# Mutational analysis of a minibinder against a BrnT family toxin

The target is a bacterial toxin of the BrnT family, and the sequence modelled here may represent just one domain of it.

Target sequence: MNFEGFEWDNGNKEKNLIKHDVTRDEVEEVFYNKVKYRRANNSRYHLFGQTAAGRCLFVVFEFKSTLVRVISARDMTQKERRYYDQK

Starting minibinder, 93 residues: HLSEAEEARRFKERVKKRIAQARRLVYQQIQAAKKHGYDQSVIDNLKAIDARGSNLFRQMRNAATKAEREKVAADFKAFIEDHPDLFAGVEAQ

Backbone model:
């Protein structure tokens, strides 16, 4: 997956920490590990991956030019974890 | 003959693997503490320890010079030694 960094601003930089106890560092880390991702609706993608510590995250993101903008990030559900582990 | 870039990649991979192992132990302790209803101050302290580990992992990913890579490896060793009860089974190398 090719991108040059992340776009963080007041609209998204603390949202996932407050809502889901997921730090920006954890979200970014997932993008540099083995991931499964697919296009969702419009310009958004669904990404399934792990932090280096093995925390399994489900991430919704979009590309802004060469940057990734994270829309939401949370722990995977059991169903999502089973999908991620299959392959 | 091994290039400098290949030596850098191998060094980074080795140290990142050790950092990830240490962080896995901390993450497991956080999850156990949450399940057993530990005080939030205990959980917050473990999260702070993991934040240091996450920072070291990012530093190694981004290290551009041999001096930077070696500094991260040394900082990781110090990190392990700062928390001996948590990392008793983790080797610094």
């Amino acid at each position: 997956m090719n991108f040059e960094g992340f776009e963080w601003d007041n609209g998204n930089k603390e949202k996932n920490l407050i809502k889901h106890d997921v730090t920006r560092d954890e979200v970014e880390e997932v993008f540099y590990n083995k991931v499964k991702y697919r296009r969702a609706n419009n310009s958004r993608y669904h990404l399934f991956g792990q932090t280096a510590a093995g925390r399994c995250l489900f991430v919704v993101f979009e590309f802004k030019s060469t940057l990734v903008r994270v829309i939401s990030a949370r722990d995977m559900t059991q169903k999502e974890r089973r999908y991620y582990d299959q392959k | 003959h091994l290039s400098e870039a290949e030596e850098a990649r191998r060094f980074k991979e080795r140290v990142k693997k050790r950092i990830a192992q240490a962080r896995r132990l901390v993450y497991q302790q956080i999850q156990a503490a949450k399940k057993h209803g530990y005080d939030q101050s205990v959980i917050d302290n473990l999260k702070a320890i993991d934040a240091r580990g996450s920072n070291l992992f990012r530093q190694m990913r981004n290290a551009a010079t041999k001096a930077e890579r070696e500094k991260v490896a040394a900082d990781f060793k110090a990190f392990i030694e700062d928390h001996p009860d948590l990392f008793a089974g983790v080797e610094a190398q």

The site on the target is largely acidic. It comprises the helical residues Asp25, Glu26, Glu28, Glu29 and Tyr32, the strand residues Thr51, Arg55 and Asp75, and the loop residues Asp21, Asn33, Ala52 and Ala53. The binder faces it with its first two helices.

All structures and effects described here are predictions from a model, and none has been checked by experiment. Every mutation is in the binder, and each mutant is made from and compared with the incumbent, the best design up to that point.

## 1. Val15Asn/Met60Gln

Val15Asn/Met60Gln makes the binder more likely to bind, by the model, and becomes the incumbent. Both mutations replace a hydrophobic side chain with an amide, in helices 1 and 2 respectively, and neither position holds a steady target contact before or after. The binder's Ala20 slips from the target's Ala52, which does not explain the gain.

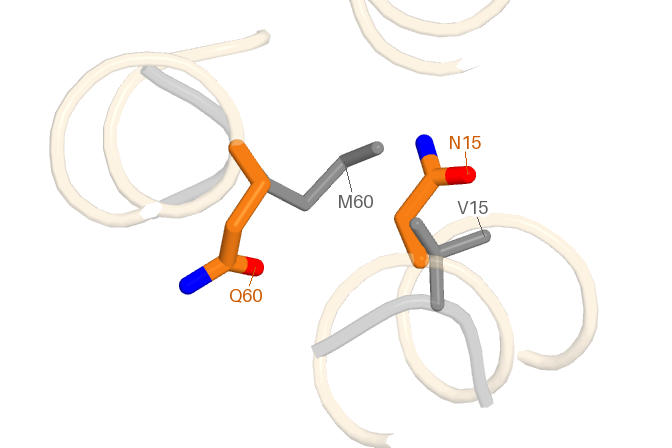
Val15Asn/Met60Gln, with old side chains gray and new ones orange; target residues, blue in the close-ups, are here too distant to be drawn. Throughout, dashed lines are the polar contacts of just the one model drawn; the text goes by what most predictions agree on, which may be fewer bonds.

## 2. Ala67Glu/Phe87Leu/Glu91Lys

The model also rates Ala67Glu/Phe87Leu/Glu91Lys as more likely to bind, and all three mutations are carried forward. Position 67 lies in helix 3 and the others in a loop. None engages the target steadily in either form, so any benefit is presumably indirect.

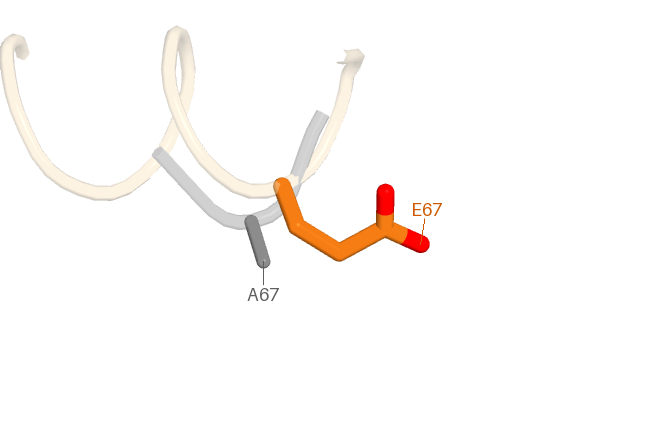
Ala67Glu, with no target residue near enough to be drawn.

## 3. Ala20Phe/Arg23Met/Arg61Gln

With Ala20Phe/Arg23Met/Arg61Gln, predicted binding becomes far less likely. In the incumbent's helix 1, Ala20 again rests against the target's Ala52, while Arg23 forms a salt bridge with Glu29 and packs on Ala53. Arg61, in helix 2, lies against the target's Tyr32. The mutant cannot be placed reliably, and either the added bulk or the loss of positive charge could be responsible.

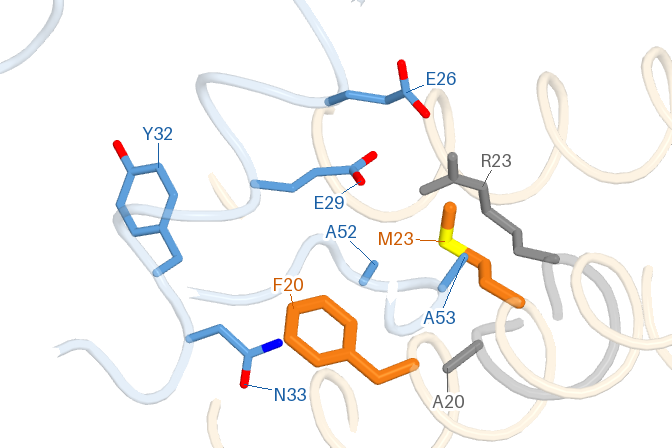
Ala20Phe and Arg23Met beside target residues including Glu29, Ala52 and Ala53.

## 4. Arg61Gln

Arg61Gln alone is far less likely to bind, by the model. The shorter, neutral glutamine only grazes the target's Tyr32, and a new salt bridge from the binder's Arg58 to the target's Glu28 does not compensate. Arginine probably suits this position because its long side chain can lie against the aromatic ring while bringing positive charge to an acidic helix.

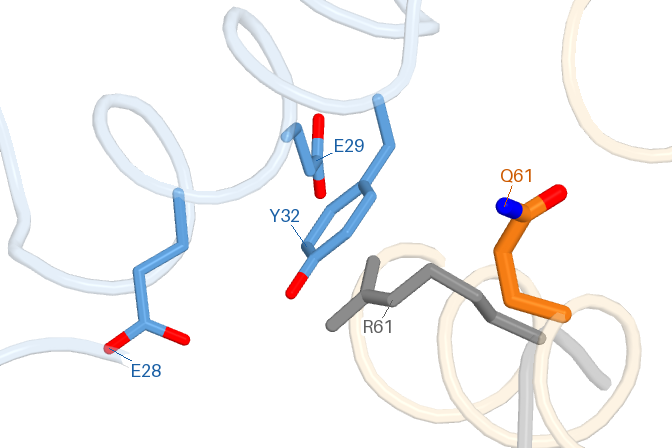
Arg61Gln with the target's Glu28, Glu29 and Tyr32.

## 5. Ala20Ile/Tyr27Phe/Arg61Lys

The model judges Ala20Ile/Tyr27Phe/Arg61Lys far less likely to bind and finds no dependable pose. Tyr27, in the binder's helix 1, ordinarily packs against the target's Ala53 and Arg55. Phenylalanine removes its hydroxyl, isoleucine adds bulk beside the target's Ala52, and lysine lacks arginine's flat guanidinium group near Tyr32. Their separate effects are unknown.

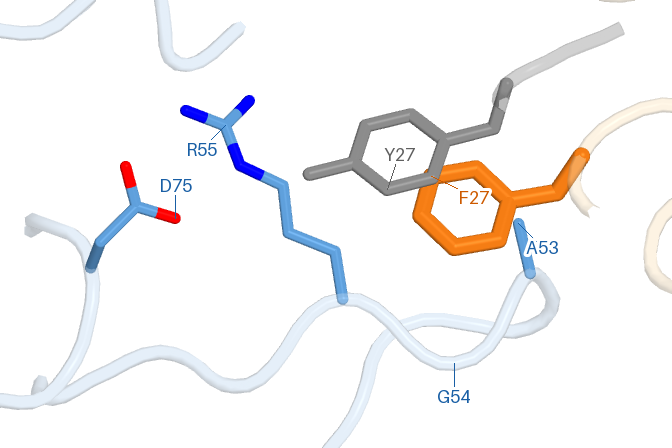
Tyr27Phe with the target's Ala53, Gly54, Arg55 and Asp75.

## 6. Lys34Gln/Lys47Ala/Arg61Glu

Lys34Gln/Lys47Ala/Arg61Glu leaves the design far less likely to bind in the model. The incumbent's lysines reach from helices 1 and 2 to form salt bridges with the target's Asp21. The mutant neutralises them, puts an acid near the target's Glu28 and Glu29, and has no clear binding mode. Poorer charge complementarity is a plausible cause.

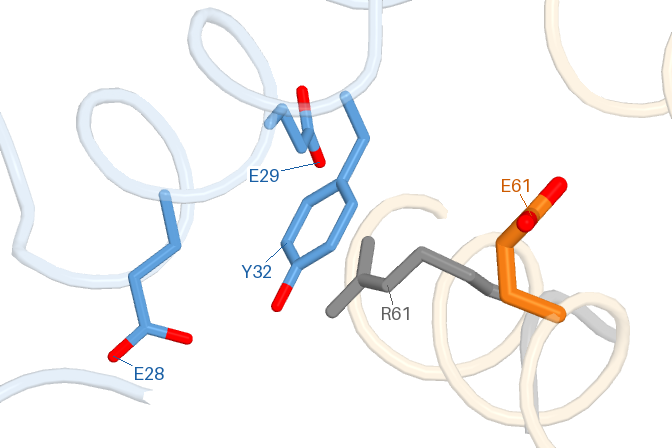
Arg61Glu, laid onto the earlier design's pose, with the target's Glu28, Glu29 and Tyr32.

## 7. Ala20Pro/Arg24Lys/Lys34Gln

For Ala20Pro/Arg24Lys/Lys34Gln, binding is predicted to be far less likely. The original residues, all in helix 1, meet the target's Ala52, Ala53 and Asp21 respectively, whereas the mutant's placement is uncertain. Proline may distort the helix and glutamine cannot form the salt bridge, so little can be concluded about the conservative Arg24Lys.

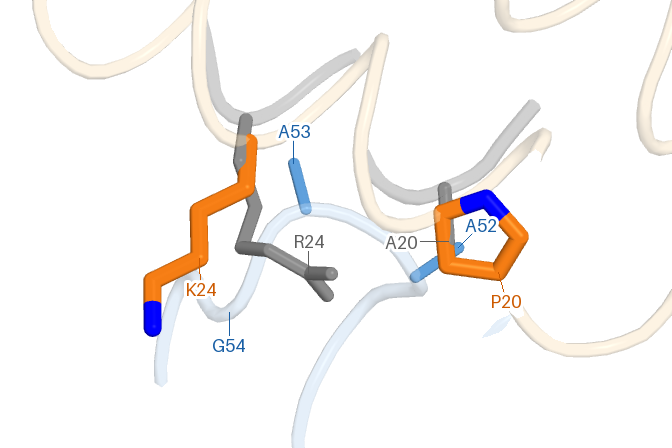
Ala20Pro and Arg24Lys with the target's Ala52, Ala53 and Gly54.

## 8. Ala20Ile/Tyr27Leu

Ala20Ile/Tyr27Leu is likewise far less likely to bind, according to the model, and yields no trustworthy complex. Charge is unchanged, which suggests a problem of shape. Isoleucine may crowd the target's Ala52, or leucine may fail to replace the broad ring lying against Ala53 and Arg55.

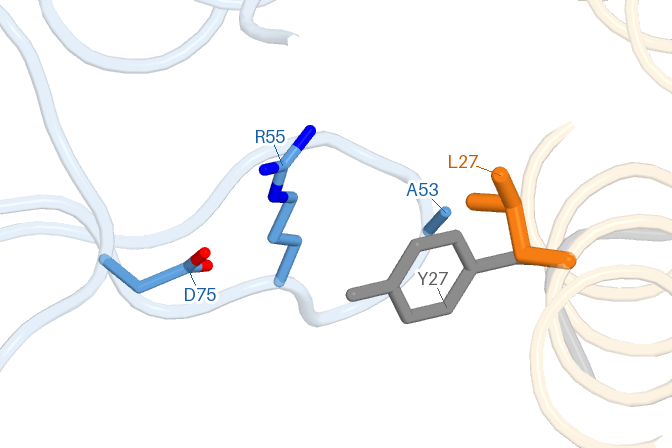
Tyr27Leu, laid onto the earlier design's pose, with the target's Ala53, Arg55 and Asp75.

## 9. Lys16Asp/Phe57Glu

The model makes Lys16Asp/Phe57Glu far less likely to bind. In the incumbent, Lys16 of helix 1 just brushes the target's Asn33, and Phe57 of helix 2 packs against Glu29 and Ala52. No reliable pose survives. Both new side chains are acidic, and Glu57 would probably be repelled by the target's Glu29.

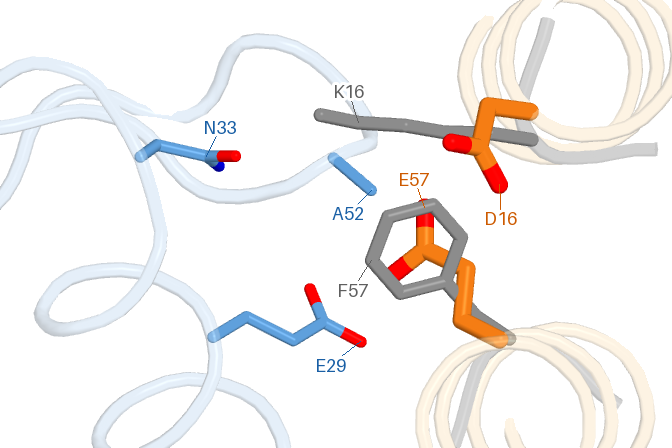
Lys16Asp/Phe57Glu, laid onto the earlier design's pose, with the target's Glu29, Asn33 and Ala52.

## 10. Asn55Ser

Asn55Ser yields a design more likely to bind, by the model, and this becomes the incumbent. Position 55 of the binder, in helix 2, has no steady target contact in either form. However, the neighbouring Ser54 trades a hydrogen bond to the target's Glu29 for packing on Asp25, and the binder's Arg61 gains a salt bridge with Glu28. The smaller residue may let the helix settle differently.

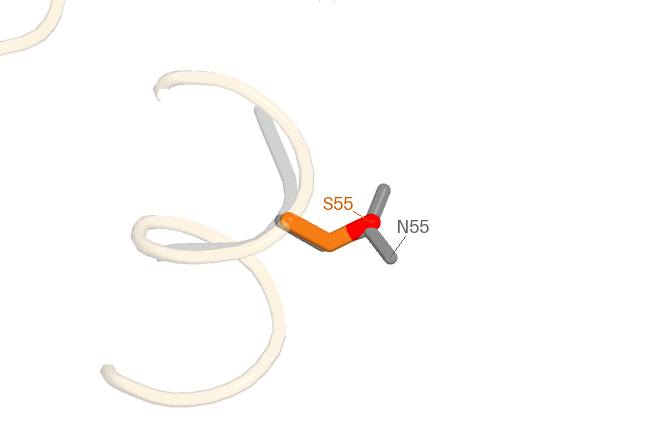
Asn55Ser, with no target residue within drawing distance.

## 11. Arg23Ile/Tyr27Leu

Arg23Ile/Tyr27Leu is predicted to be far less likely to bind. The original pair contacts the target's Glu29, Ala53 and Arg55, but the mutant adopts a different pose, with Ile23 against the target's Leu17 and Leu27 against its Lys13. The original residues may therefore help hold helix 1 at this site.

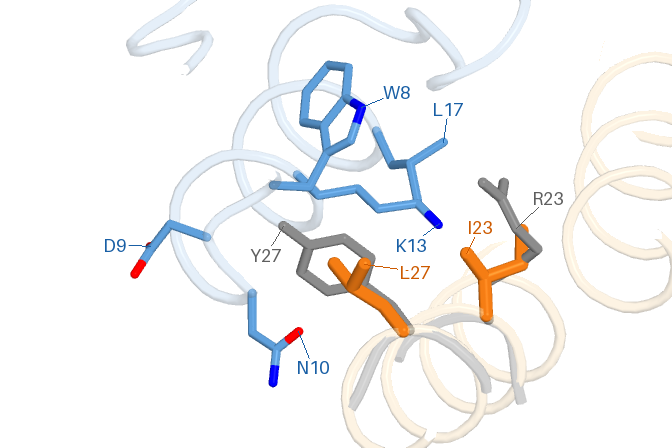
Arg23Ile/Tyr27Leu, with the old binder laid onto the new pose, near target residues including Lys13 and Leu17.

## 12. Arg23Met

On its own, Arg23Met makes modelled binding far less likely, and the complex is no longer well defined. Methionine is long and flexible but cannot reproduce the salt bridge to the target's Glu29. In this incumbent, its hydrophobic character apparently offers too little in exchange.

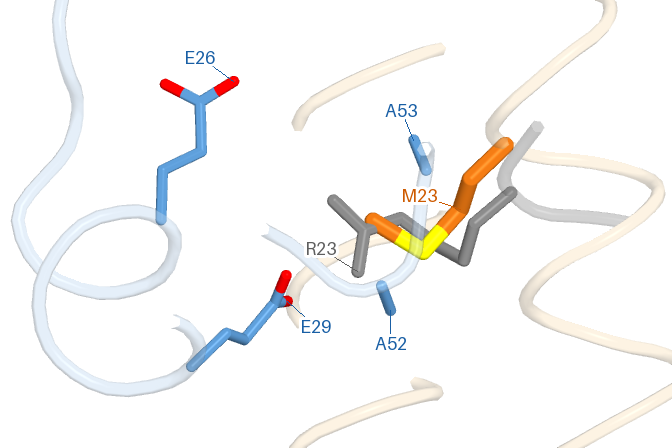
Arg23Met with the target's Glu26, Glu29, Ala52 and Ala53.

## 13. Asp50Tyr

Asp50Tyr is less likely to bind, by the model, and is not retained. The aspartate, in helix 2, sits close to the like charge of the target's Glu26. Tyrosine instead hydrogen-bonds to Glu26 and packs against it and Ala53, which looks favourable. However, the binder's Ser54 loses its packing on the target's Asp25, so the ring may be accommodated at a cost elsewhere.

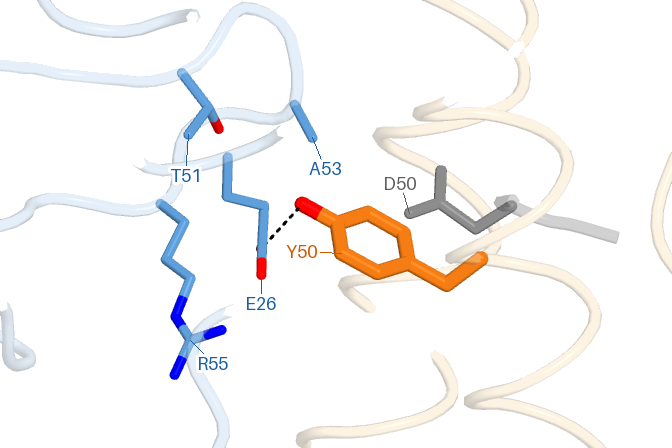
Asp50Tyr with the target's Glu26, Thr51, Ala53 and Arg55.

## 14. Ala20Leu/Ser54His

The prediction for Ala20Leu/Ser54His is that it is far less likely to bind. The incumbent's Ala20 only skims the target's Ala52, and its Ser54 sits against Asp25. With both enlarged, the model cannot settle on a pose, which suggests limited room at one or both positions.

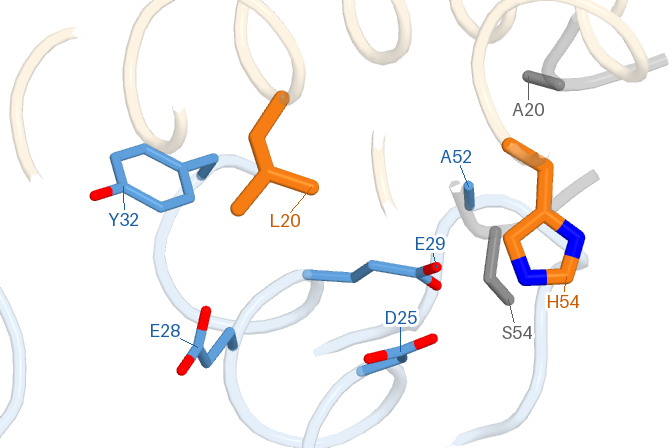
Ala20Leu/Ser54His with target residues including Asp25, Glu29 and Ala52.

## 15. Gln28Lys/Ser55Asn

Gln28Lys/Ser55Asn comes out of the model as less likely to bind. Neither position 28, in helix 1, nor position 55 contacts the target steadily before or after. Restoring asparagine coincides with the binder's Ser54 leaving the target's Asp25, consistent with an indirect role for Ser55, although Lys28 may also contribute.

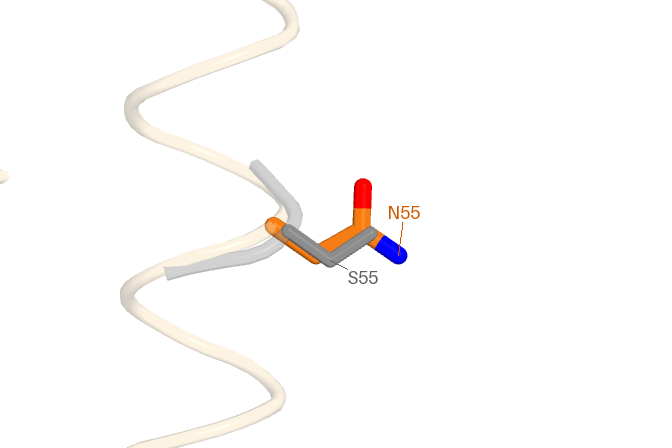
Ser55Asn, with no target residue close enough to appear.

## 16. Arg23Met/Phe57Val

Arg23Met/Phe57Val is more likely to bind, by the model, and replaces the incumbent. Met23 gives up the salt bridge to the target's Glu29 and packs against Ala52 and Ala53, while Val57 keeps phenylalanine's contacts with Glu29 and Ala52. The binder's Tyr27 gains a hydrogen bond to the target's Arg55, although Arg61 loses its bridge to Glu28.

Because Arg23Met alone is strongly unfavourable in the same background, its effect depends on position 57. The smaller valine may leave room for methionine to settle over the target's alanines, but Phe57Val is not examined alone.

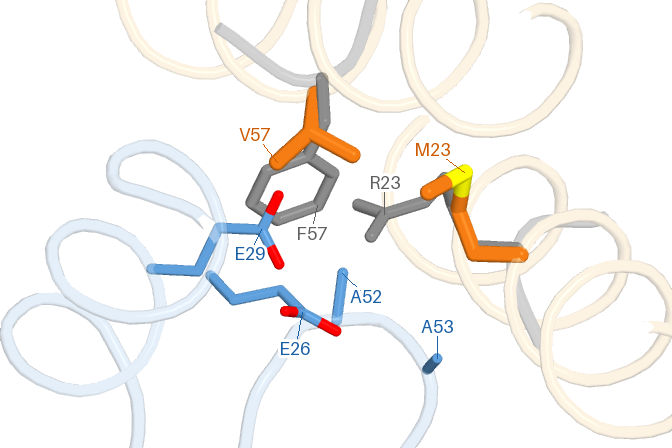
Arg23Met/Phe57Val with the target's Glu26, Glu29, Ala52 and Ala53.

## 17. Asp50Tyr

In the new background, Asp50Tyr makes the design more likely to bind, by the model, and is carried forward. Asp50 here has no steady target contact, while tyrosine again hydrogen-bonds to the target's Glu26 and packs on Glu26 and Ala53. This time the binder's Ser54 stays against Asp25. The contrast with mutant 13 suggests that Met23 and Val57 let the ring fit without that penalty.

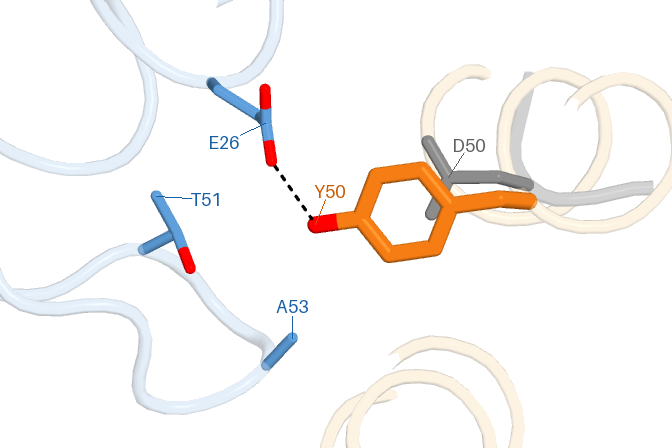
Asp50Tyr with the target's Glu26, Thr51 and Ala53.

## 18. Ser54Glu/Arg58Gln/Arg61Lys

Ser54Glu/Arg58Gln/Arg61Lys is far less likely to bind in the model, which gives it no reliable placement. In the incumbent, Ser54 packs on the target's Asp25, Arg58 forms a salt bridge with that residue, and Arg61 lies on Tyr32 with its bridge to Glu28 restored. Adding an acid beside Asp25 while removing its positive partner is probably unfavourable, and lysine may be a poor substitute at 61.

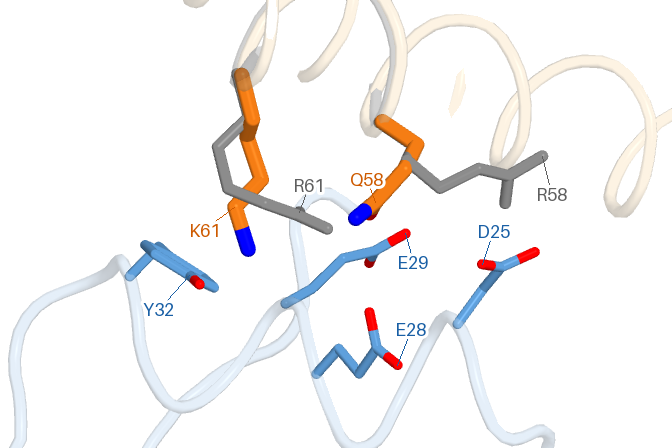
Arg58Gln and Arg61Lys, laid onto the earlier design's pose, with the target's Asp25, Glu28, Glu29 and Tyr32.

## The best design and what the target favours

Mutant 17 is the best design overall. By the model, it is far more likely to bind than the starting design, and its interface is predicted with confidence.

Final sequence: HLSEAEEARRFKERNKKRIAQAMRLVYQQIQAAKKHGYDQSVIDNLKAIYARGSSLVRQQRNAATKEEREKVAADFKAFIEDHPDLLAGVKAQ

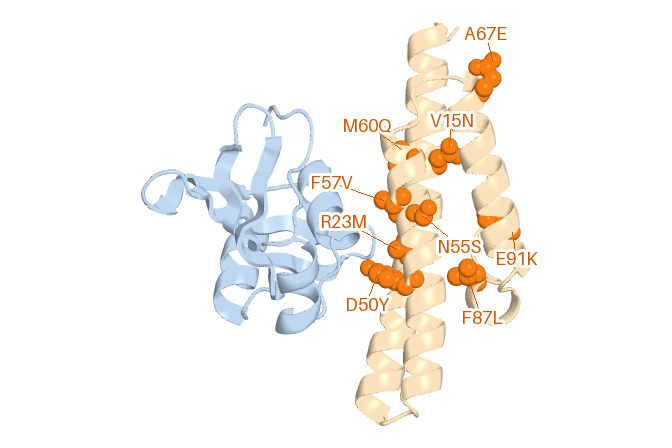
The final complex, with the target pale blue, the binder pale orange and side chains that differ from the start as orange spheres.

The predictions favour a well-fitted, uncharged centre over the target's Ala52 and Ala53. The binder's Met23 and Val57 supply it as a pair, flanked by Arg24 and by tyrosines that both pack and hydrogen-bond: Tyr27 with the target's Arg55, and Tyr50 with its Glu26. Tyr50 is favoured only once that pair is present.

Around this centre, the modelled interface pairs basic side chains with the target's acids. Lys34 and Lys47 meet Asp21, Arg58 meets Asp25, and Arg61 meets Glu28 while lying on Tyr32. The binder's Lys16 adds a hydrogen bond to the target's Asn33. Arg61 has the most direct support, since its replacement by glutamine alone is very costly. Serine is favoured over asparagine at binder position 55, apparently indirectly.

The predictions argue against removing Arg23 while Phe57 remains. They also discourage enlarging the binder's small Ala20 or Ser54, replacing Tyr27, and placing acids at 54, 57 or 61, although this evidence comes only from combined mutations.